Student: A histidine on a loop of the target, a bacterial dihydrofolate reductase, meets three residues of one helix in this minibinder.
The target sequence is: MSFSIIVATSKNGVIGVDNQLPWHLPQDLNYFKKQTTGKTVIMGRKTFESIGKPLPNRHNIILTRDQNYKPEGVTVFTDIHKLIASLSNNEEHMVMGGGEIYKLFLPFVDKIYQTLIDVELEGDTRFFVPENFKPVDEEIHKDGKINNSEGVQYSFNTLIRM
The starting binder is: HKELIRAMEDAVKNVKDADEKIKILDDRIDELIDEAKNGERSPQTVFNMLDVVLSFALKQGVNTLSMSFRMVLFMSEFDVDYDPNQ

Co-folded model of the target and the binder:
């Protein structure tokens, strides 16, 4: 399979609070751009509406239940299996959330790019790496500025399904 | 970027509604992006100013998800990245 998840989480798995990011970490924006440019990006409707238009230099796919949802510049599916069948096994396809989309795609994903932020936060949406994914790369940084704290550790982790 | 921070503080100091704060900050983001598009200011300088706006927005407790994606859009359109040494 050629599906990967890209996700940023706190130490305790928080990815969002009331459909909002609980941090601003521009180093993660660099990483997101680097890992997704030139690839397919797959997202839910809420995530796309937060962006407002297609991400440039990427094939934008939306998975939604709304059969009438047809924004310009994107491909829309209402069936996850049709979406998967439409994509090449020879290319990497990036699942970028939100939480429902991560849950739906996780059975088909063989790689996770996790930005792990060394803070504990309260939140209503969480993502945890399953036990059968093992780390194969870790890039540690200590220059995060999060919640008025400086020197916050974060890492770019790559995990593969075993 | 002291002047940018002071201007944003002044613009929102009497604003209680979160949606109104978001609109004010979005307008500032639009102005900054336009300066890059028109060649009035370098894309890297505009990116650094957008970083300040988002940090301010987060401290105001308003929804920053859309603004973060607007930064990614800007970074992709102008091919700029965050540089922690700047």
């Amino acid at each position: 399979m050629s599906f990967s998840i890209i996700v940023a989480t706190s130490k305790n798995g928080v990815i969002g609070v009331d459909n909002q990011l609980p941090w601003h970490l521009p180093q993660d924006l660099n990483y997101f751009k680097k890992q997704t440019t030139g690839k397919t990006v797959i997202m839910g409707r809420k995530t796309f509406e937060s962006i407002g238009k297609p991400l440039p230099n990427r094939h934008n796919i939306i998975l939604t239940r709304d059969q009438n949802y047809k924004p310009e510049g994107v491909t829309v599916f209402t069936d996850i299996h049709k979406l998967i069948a439409s994509l090449s096994n020879n290319e990497e396809h990036m699942v970028m959330g939100g939480g429902e989309i991560y849950k739906l795609f996780l059975p088909f994903v063989d790689k996770i790019y996790q930005t792990l932020i060394d803070v504990e936060l309260e939140g209503d949406t969480r993502f945890f790496v399953p036990e059968n994914f093992k780390p194969v790369d870790e890039e540690i940084h200590k220059d995060g500025k999060i919640n008025n704290s400086e020197g916050v550790q974060y890492s770019f982790n790559t995990l593969i399904r075993m | 970027h002291k002047e940018l921070i002071r201007a944003m503080e002044d613009a929102v100091k009497n604003v209680k509604d979160a949606d109104e704060k978001i609109k004010i900050l979005d307008d500032r983001i639009d102005e900054l992006i336009d300066e890059a598009k028109n060649g009035e200011r370098s894309p890297q300088t505009v990116f650094n100013m957008l970083d300040v706006v988002l940090s301010f927005a987060l401290k105001q407790g308003v929804n920053t998800l859309s603004m973060s994606f607007r930064m990614v859009l800007f970074m992709s359109e102008f091919d700029v990245d965050y540089d922690p040494n700047q």

Tutor: That is the target's H24, which the binder's D51, L54 and L58 touch. Every structure and binding effect we discuss is computed, not measured.

Student: With the start as our template, what does L54->Q/M71->L/S76->Q/D81->L do? Binder M71 touches target H24 and L29, S76 meets P56 and hydrogen-bonds to R58, and D81 forms a salt bridge with K33.

Tutor: It is predicted to be neutral. Q54 keeps H24, L71 keeps only L29, and Q76 retains the R58 bond while reaching K33. L81 trades its salt bridge for packing, so gains and losses may cancel.

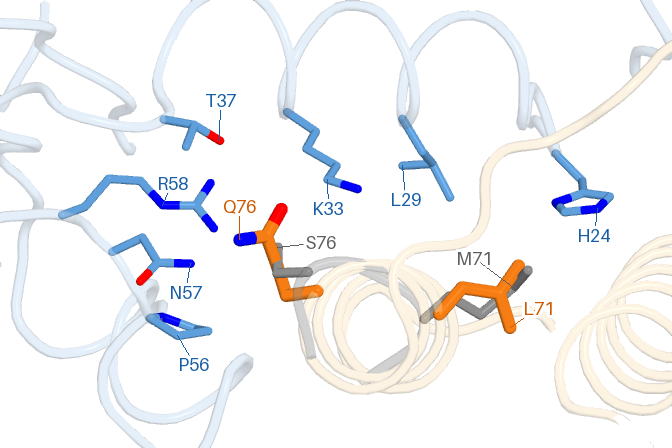
S76->Q and M71->L near target H24, L29, K33, P56 and R58, with old side chains gray, new ones orange and target residues blue. In every panel, a dashed line is a polar contact in that particular model; only those that persist from model to model count as bonds in the text.

Student: And Y82->N? The tyrosine lies against target P26 and Q27, and its backbone bonds to N30.

Tutor: That is predicted to impair binding severely. Asparagine only touches N30, probably lacking the ring's reach and broad surface.

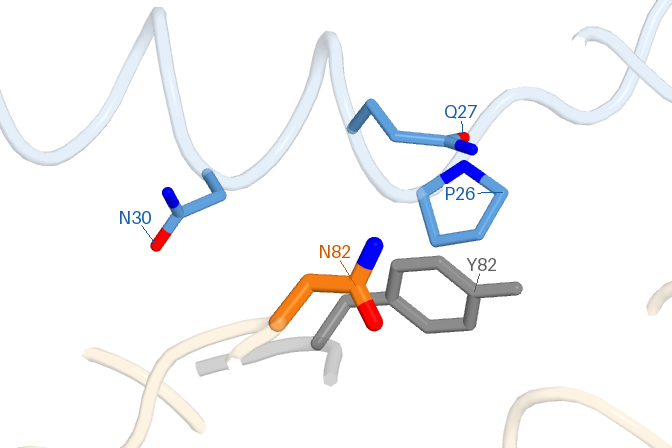
Y82->N beside target P26, Q27 and N30.

Student: Binder S66 hydrogen-bonds to the backbone of target S50. What about S66->D?

Tutor: It is predicted to be tolerated, without gain. Aspartate also bonds to S50, so one polar link seems to replace another.

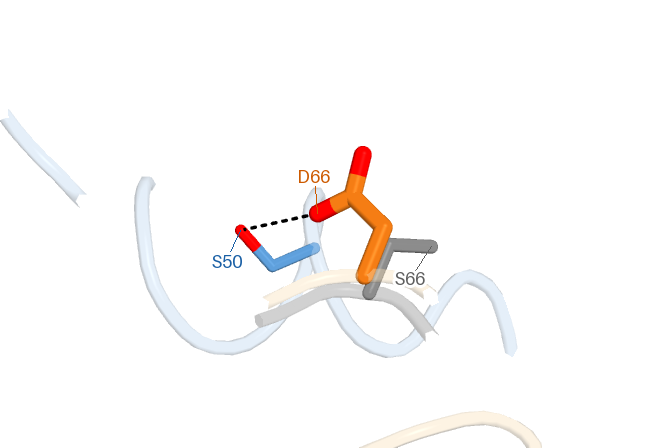
S66->D beside target S50.

Student: What if M71->R replaces the methionine against target H24 and L29?

Tutor: It is expected to hurt badly. Arginine bonds to H24 and still touches L29, but binder S66 loses its S50 bond and F69 loses M96. A charge probably fits this partly hydrophobic spot poorly.

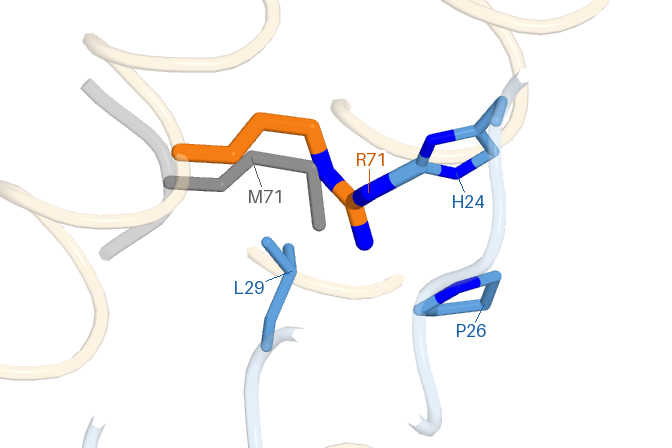
M71->R among target H24, P26 and L29.

Student: How does V12->L/N63->L/M71->F/S76->E fare? V12 has no lasting target contact, N63 touches Q20, M71 meets H24 and L29, and S76 meets P56 and R58.

Tutor: Predicted binding is essentially unchanged. L63 reaches L21 and H24, F71 covers P26 and L29, and E76 forms a salt bridge with R58. Binder F69 and V72 shed some contacts, perhaps offsetting that.

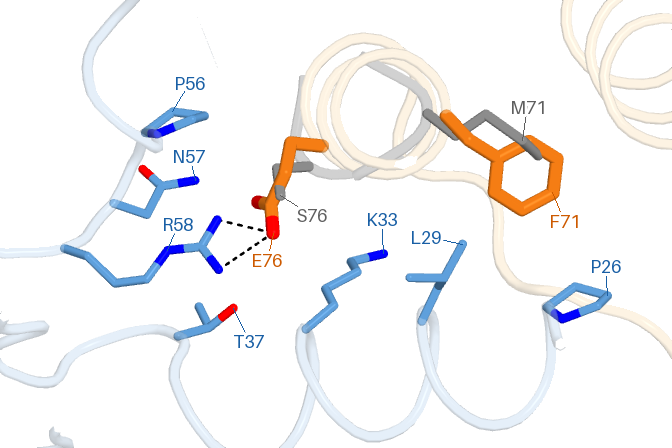
S76->E and M71->F near target P26, L29, K33, P56 and R58.

Student: Consider S66->Y/V72->I/Y82->M. Binder S66 bonds to S50, V72 sits against L29 and F32, and Y82 covers P26 and Q27.

Tutor: The set is predicted to be highly damaging. I72 keeps its partners, but Y66 only grazes S50, and M82 lacks the N30 backbone bond despite touching P26, Q27 and N30. That echoes Y82->N, though the blame cannot be divided.

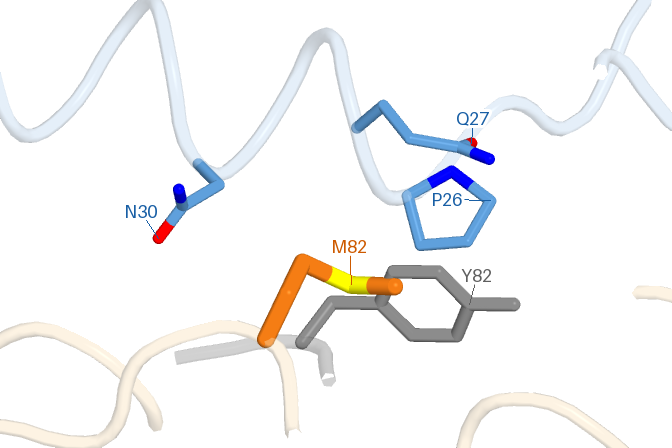
Y82->M against target P26, Q27 and N30.

Student: What about D51->F/L58->F/D81->N/P84->A? D51 bonds to target H24, L58 touches W23 and H24, D81 pairs with K33, and P84 brushes D143.

Tutor: It is predicted to impair binding. The phenylalanines add P26 and P22, but position 51 loses its hydrogen bond, and N81 reduces a salt bridge to a hydrogen bond. Extra packing may not repay those losses.

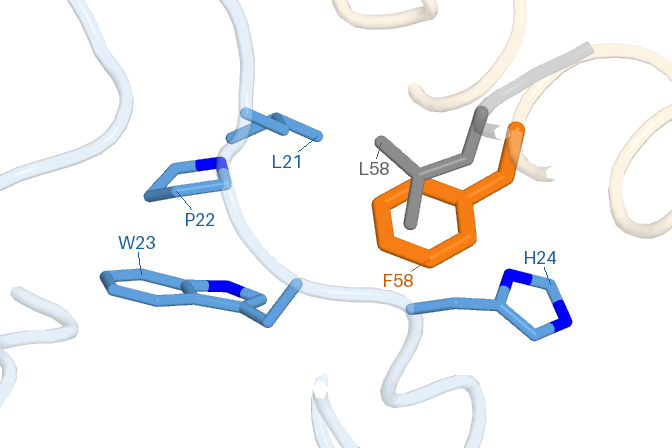
L58->F beside target L21, P22, W23 and H24.

Student: And D51->S/S66->E/V80->T? The originals hydrogen-bond to target H24, S50 and K33 respectively, V80 through its backbone.

Tutor: This variant is predicted to be strongly deleterious. S51 and T80 keep those bonds, while E66 merely touches S50. The contacts do not explain so large a drop.

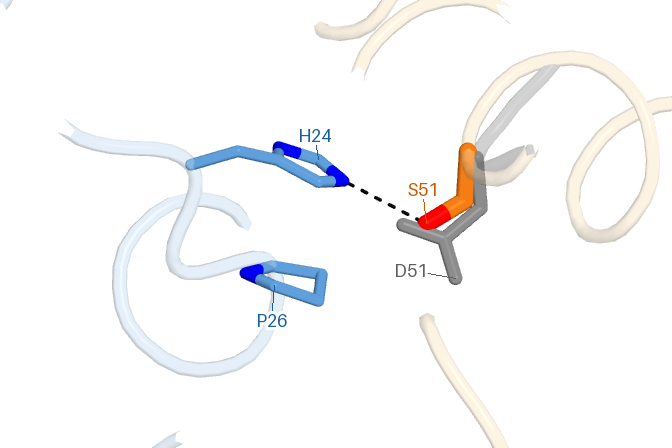
D51->S near target H24 and P26.

Student: Binder L54 rests against target H24. What does L54->V do?

Tutor: It is predicted to improve binding, and becomes the template. Valine touches the same histidine, so the contacts offer no explanation, though a compact side chain may fit more easily.

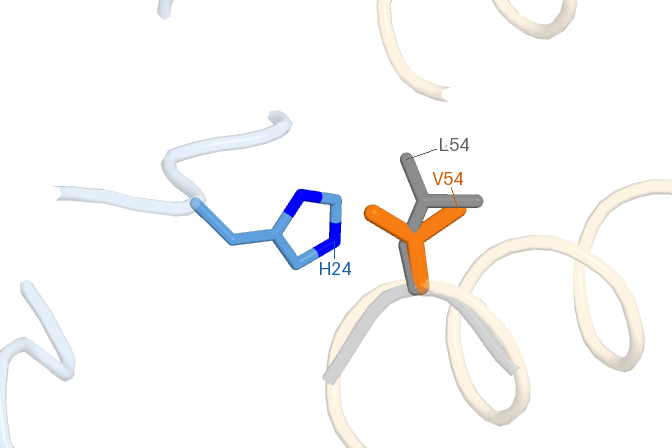
L54->V beside target H24.

Student: Then what of V54->R, at that same H24 contact?

Tutor: It is expected to hurt substantially. Arginine still touches H24, but binder M71 loses H24 and L65 loses S50. The long, charged side chain may unsettle its neighbours.

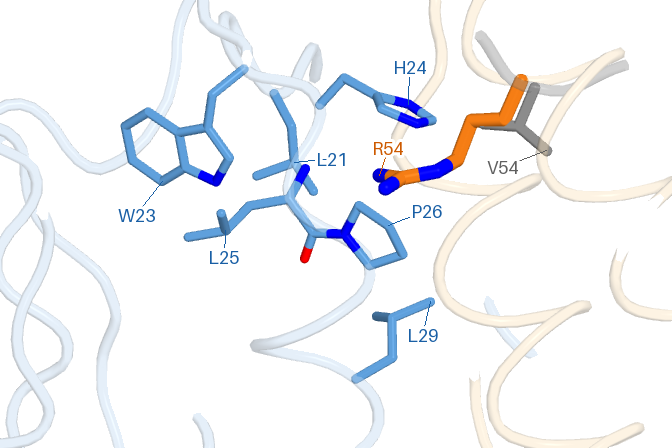
V54->R near target W23, H24, P26 and L29.

Student: How about D51->I/F69->M/V72->W? D51 bonds to H24, F69 touches target T47, S50, I51 and M96, and V72 touches L29 and F32.

Tutor: Predicted binding is much weaker. I51 bonds to H24 through its backbone and W72 reaches M96, but M69 keeps only S50 and I51, and binder L73 loses L55. Bulk may be misplaced, although no substitution is isolated.

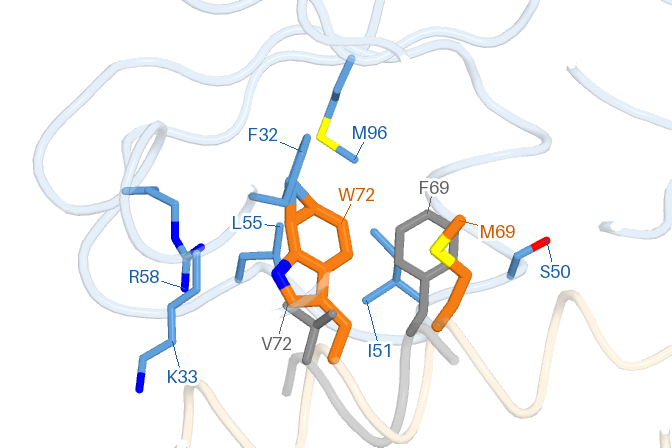
V72->W and F69->M among target F32, S50, I51, L55 and M96.

Student: What happens with D51->G/S55->L/V72->F/M75->Y? D51 bonds to target H24, S55 skims it, V72 meets L29 and F32, and M75 lies along L29, N30 and K33.

Tutor: They are predicted to be very damaging. The binder is not placed reliably, so no new contacts can be read. Three enlarged side chains might crowd the interface, and glycine might weaken the helix.

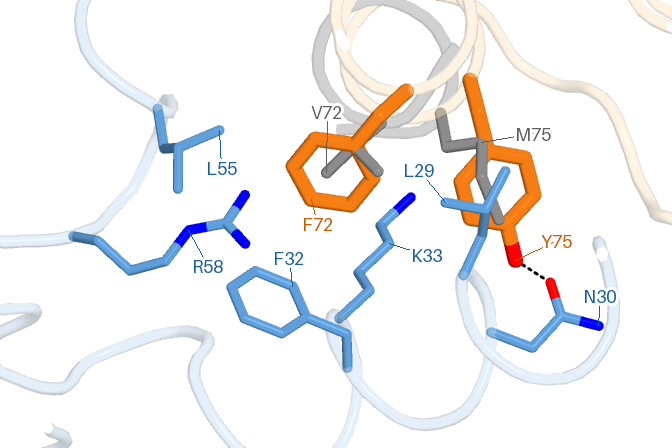
V72->F and M75->Y near target L29, N30, F32 and K33.

Student: And S66->K/S68->Q/L73->I? S66 bonds to S50, S68 hardly reaches L21, H24 and L29, and L73 touches target I51, K53 and L55.

Tutor: The combination is predicted to be beneficial and is carried forward. Q68 makes fuller contact with those three residues and bonds to H24 and the W23 backbone. I73 exchanges I51 for P56, and K66 simply touches S50. Glutamine's reach is a plausible cause, but all three changed together.

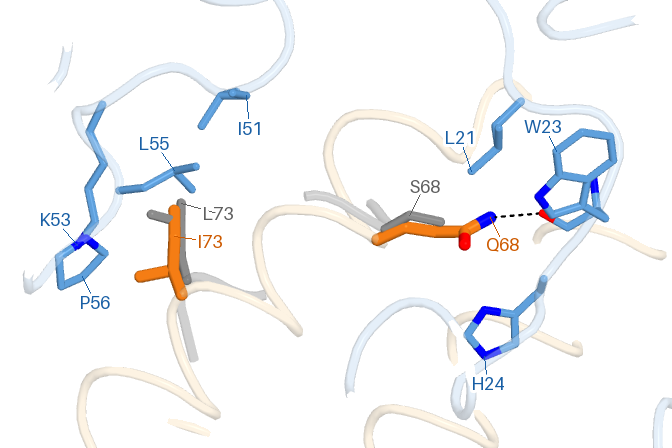
L73->I and S68->Q near target L21, W23, H24, K53, L55 and P56.

Student: Binder D51 still bonds to target H24. What does D51->N do?

Tutor: It is predicted to be neutral, so the template keeps aspartate. Asparagine preserves the bond and touches P26, suggesting the charge is dispensable.

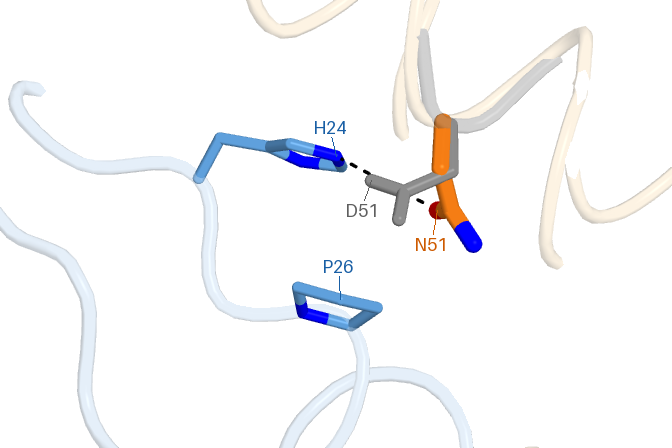
D51->N beside target H24 and P26.

Student: What about K66->R/F69->P/S76->W? K66 touches S50, F69 now meets target I51 and M96, and S76 meets P56 and R58.

Tutor: That is predicted to impair binding greatly. W76 gains several partners, but the R58 hydrogen bond goes, R66 scarcely reaches the target, and P69 loses M96. Proline may also distort the helix, which would fit Q68 losing its H24 bond.

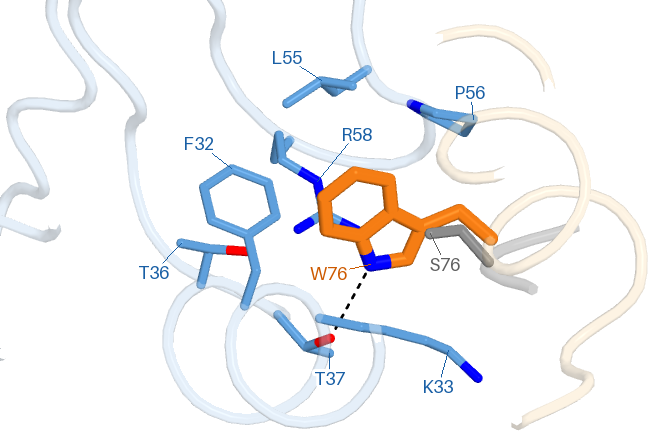
S76->W among target F32, K33, T37, L55, P56 and R58.

Student: And K23->A/F47->L/D51->N/F69->W? Binder K23 has no stable contact, F47 grazes P26, D51 bonds to H24, and F69 touches I51 and M96.

Tutor: It is predicted to be advantageous and becomes the template. W69 spans target F32, S50, I51, L55 and M96 and hydrogen-bonds to S50. Since A23 and L47 make no lasting contact and D51->N alone is neutral, the larger ring is the likeliest contributor, though it is not isolated.

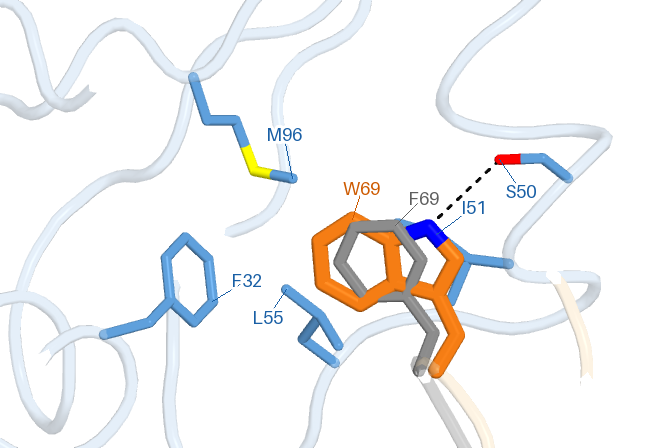
F69->W among target F32, S50, I51, L55 and M96.

Student: Which design is best overall?

Tutor: That one, combining K23->A/F47->L/D51->N/L54->V/S66->K/S68->Q/F69->W/L73->I. It is predicted to bind far better than the start, with a confidently modelled interface.
Its sequence is: HKELIRAMEDAVKNVKDADEKIAILDDRIDELIDEAKNGERSPQTVLNMLNVVVSFALKQGVNTLKMQWRMVIFMSEFDVDYDPNQ

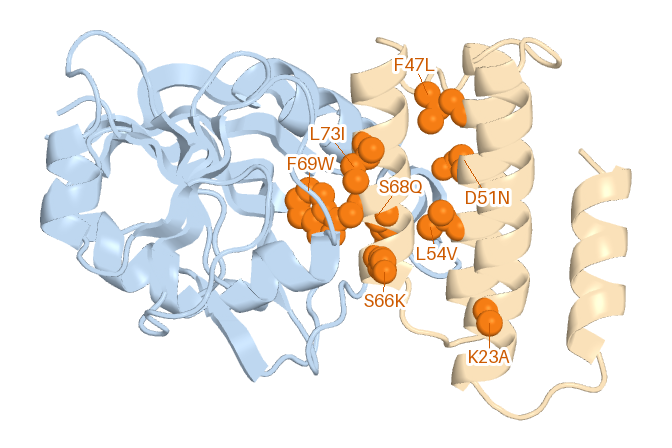
The final complex, with the target pale blue, the binder pale orange and side chains that differ from the start as orange spheres.

Student: So what does this target want from a binder?

Tutor: Around target H24, the predictions favor compact valine at binder position 54, uncharged hydrophobic residues at 58 and 71, and hydrogen-bonding side chains such as aspartate or asparagine at 51 and glutamine at 68. Toward target L29, F32, I51 and M96, they favor a large aromatic at 69, with V72 and M75 retained. The best design also keeps Y82 against P26, S76 bonded to R58, and acidic residues facing K33 and K53.

The predictions disfavor arginine at 54 or 71 and losing the tyrosine at 82. With less certainty, because they occur only in combinations, they also disfavor aromatics at 72 and methionine or proline at 69.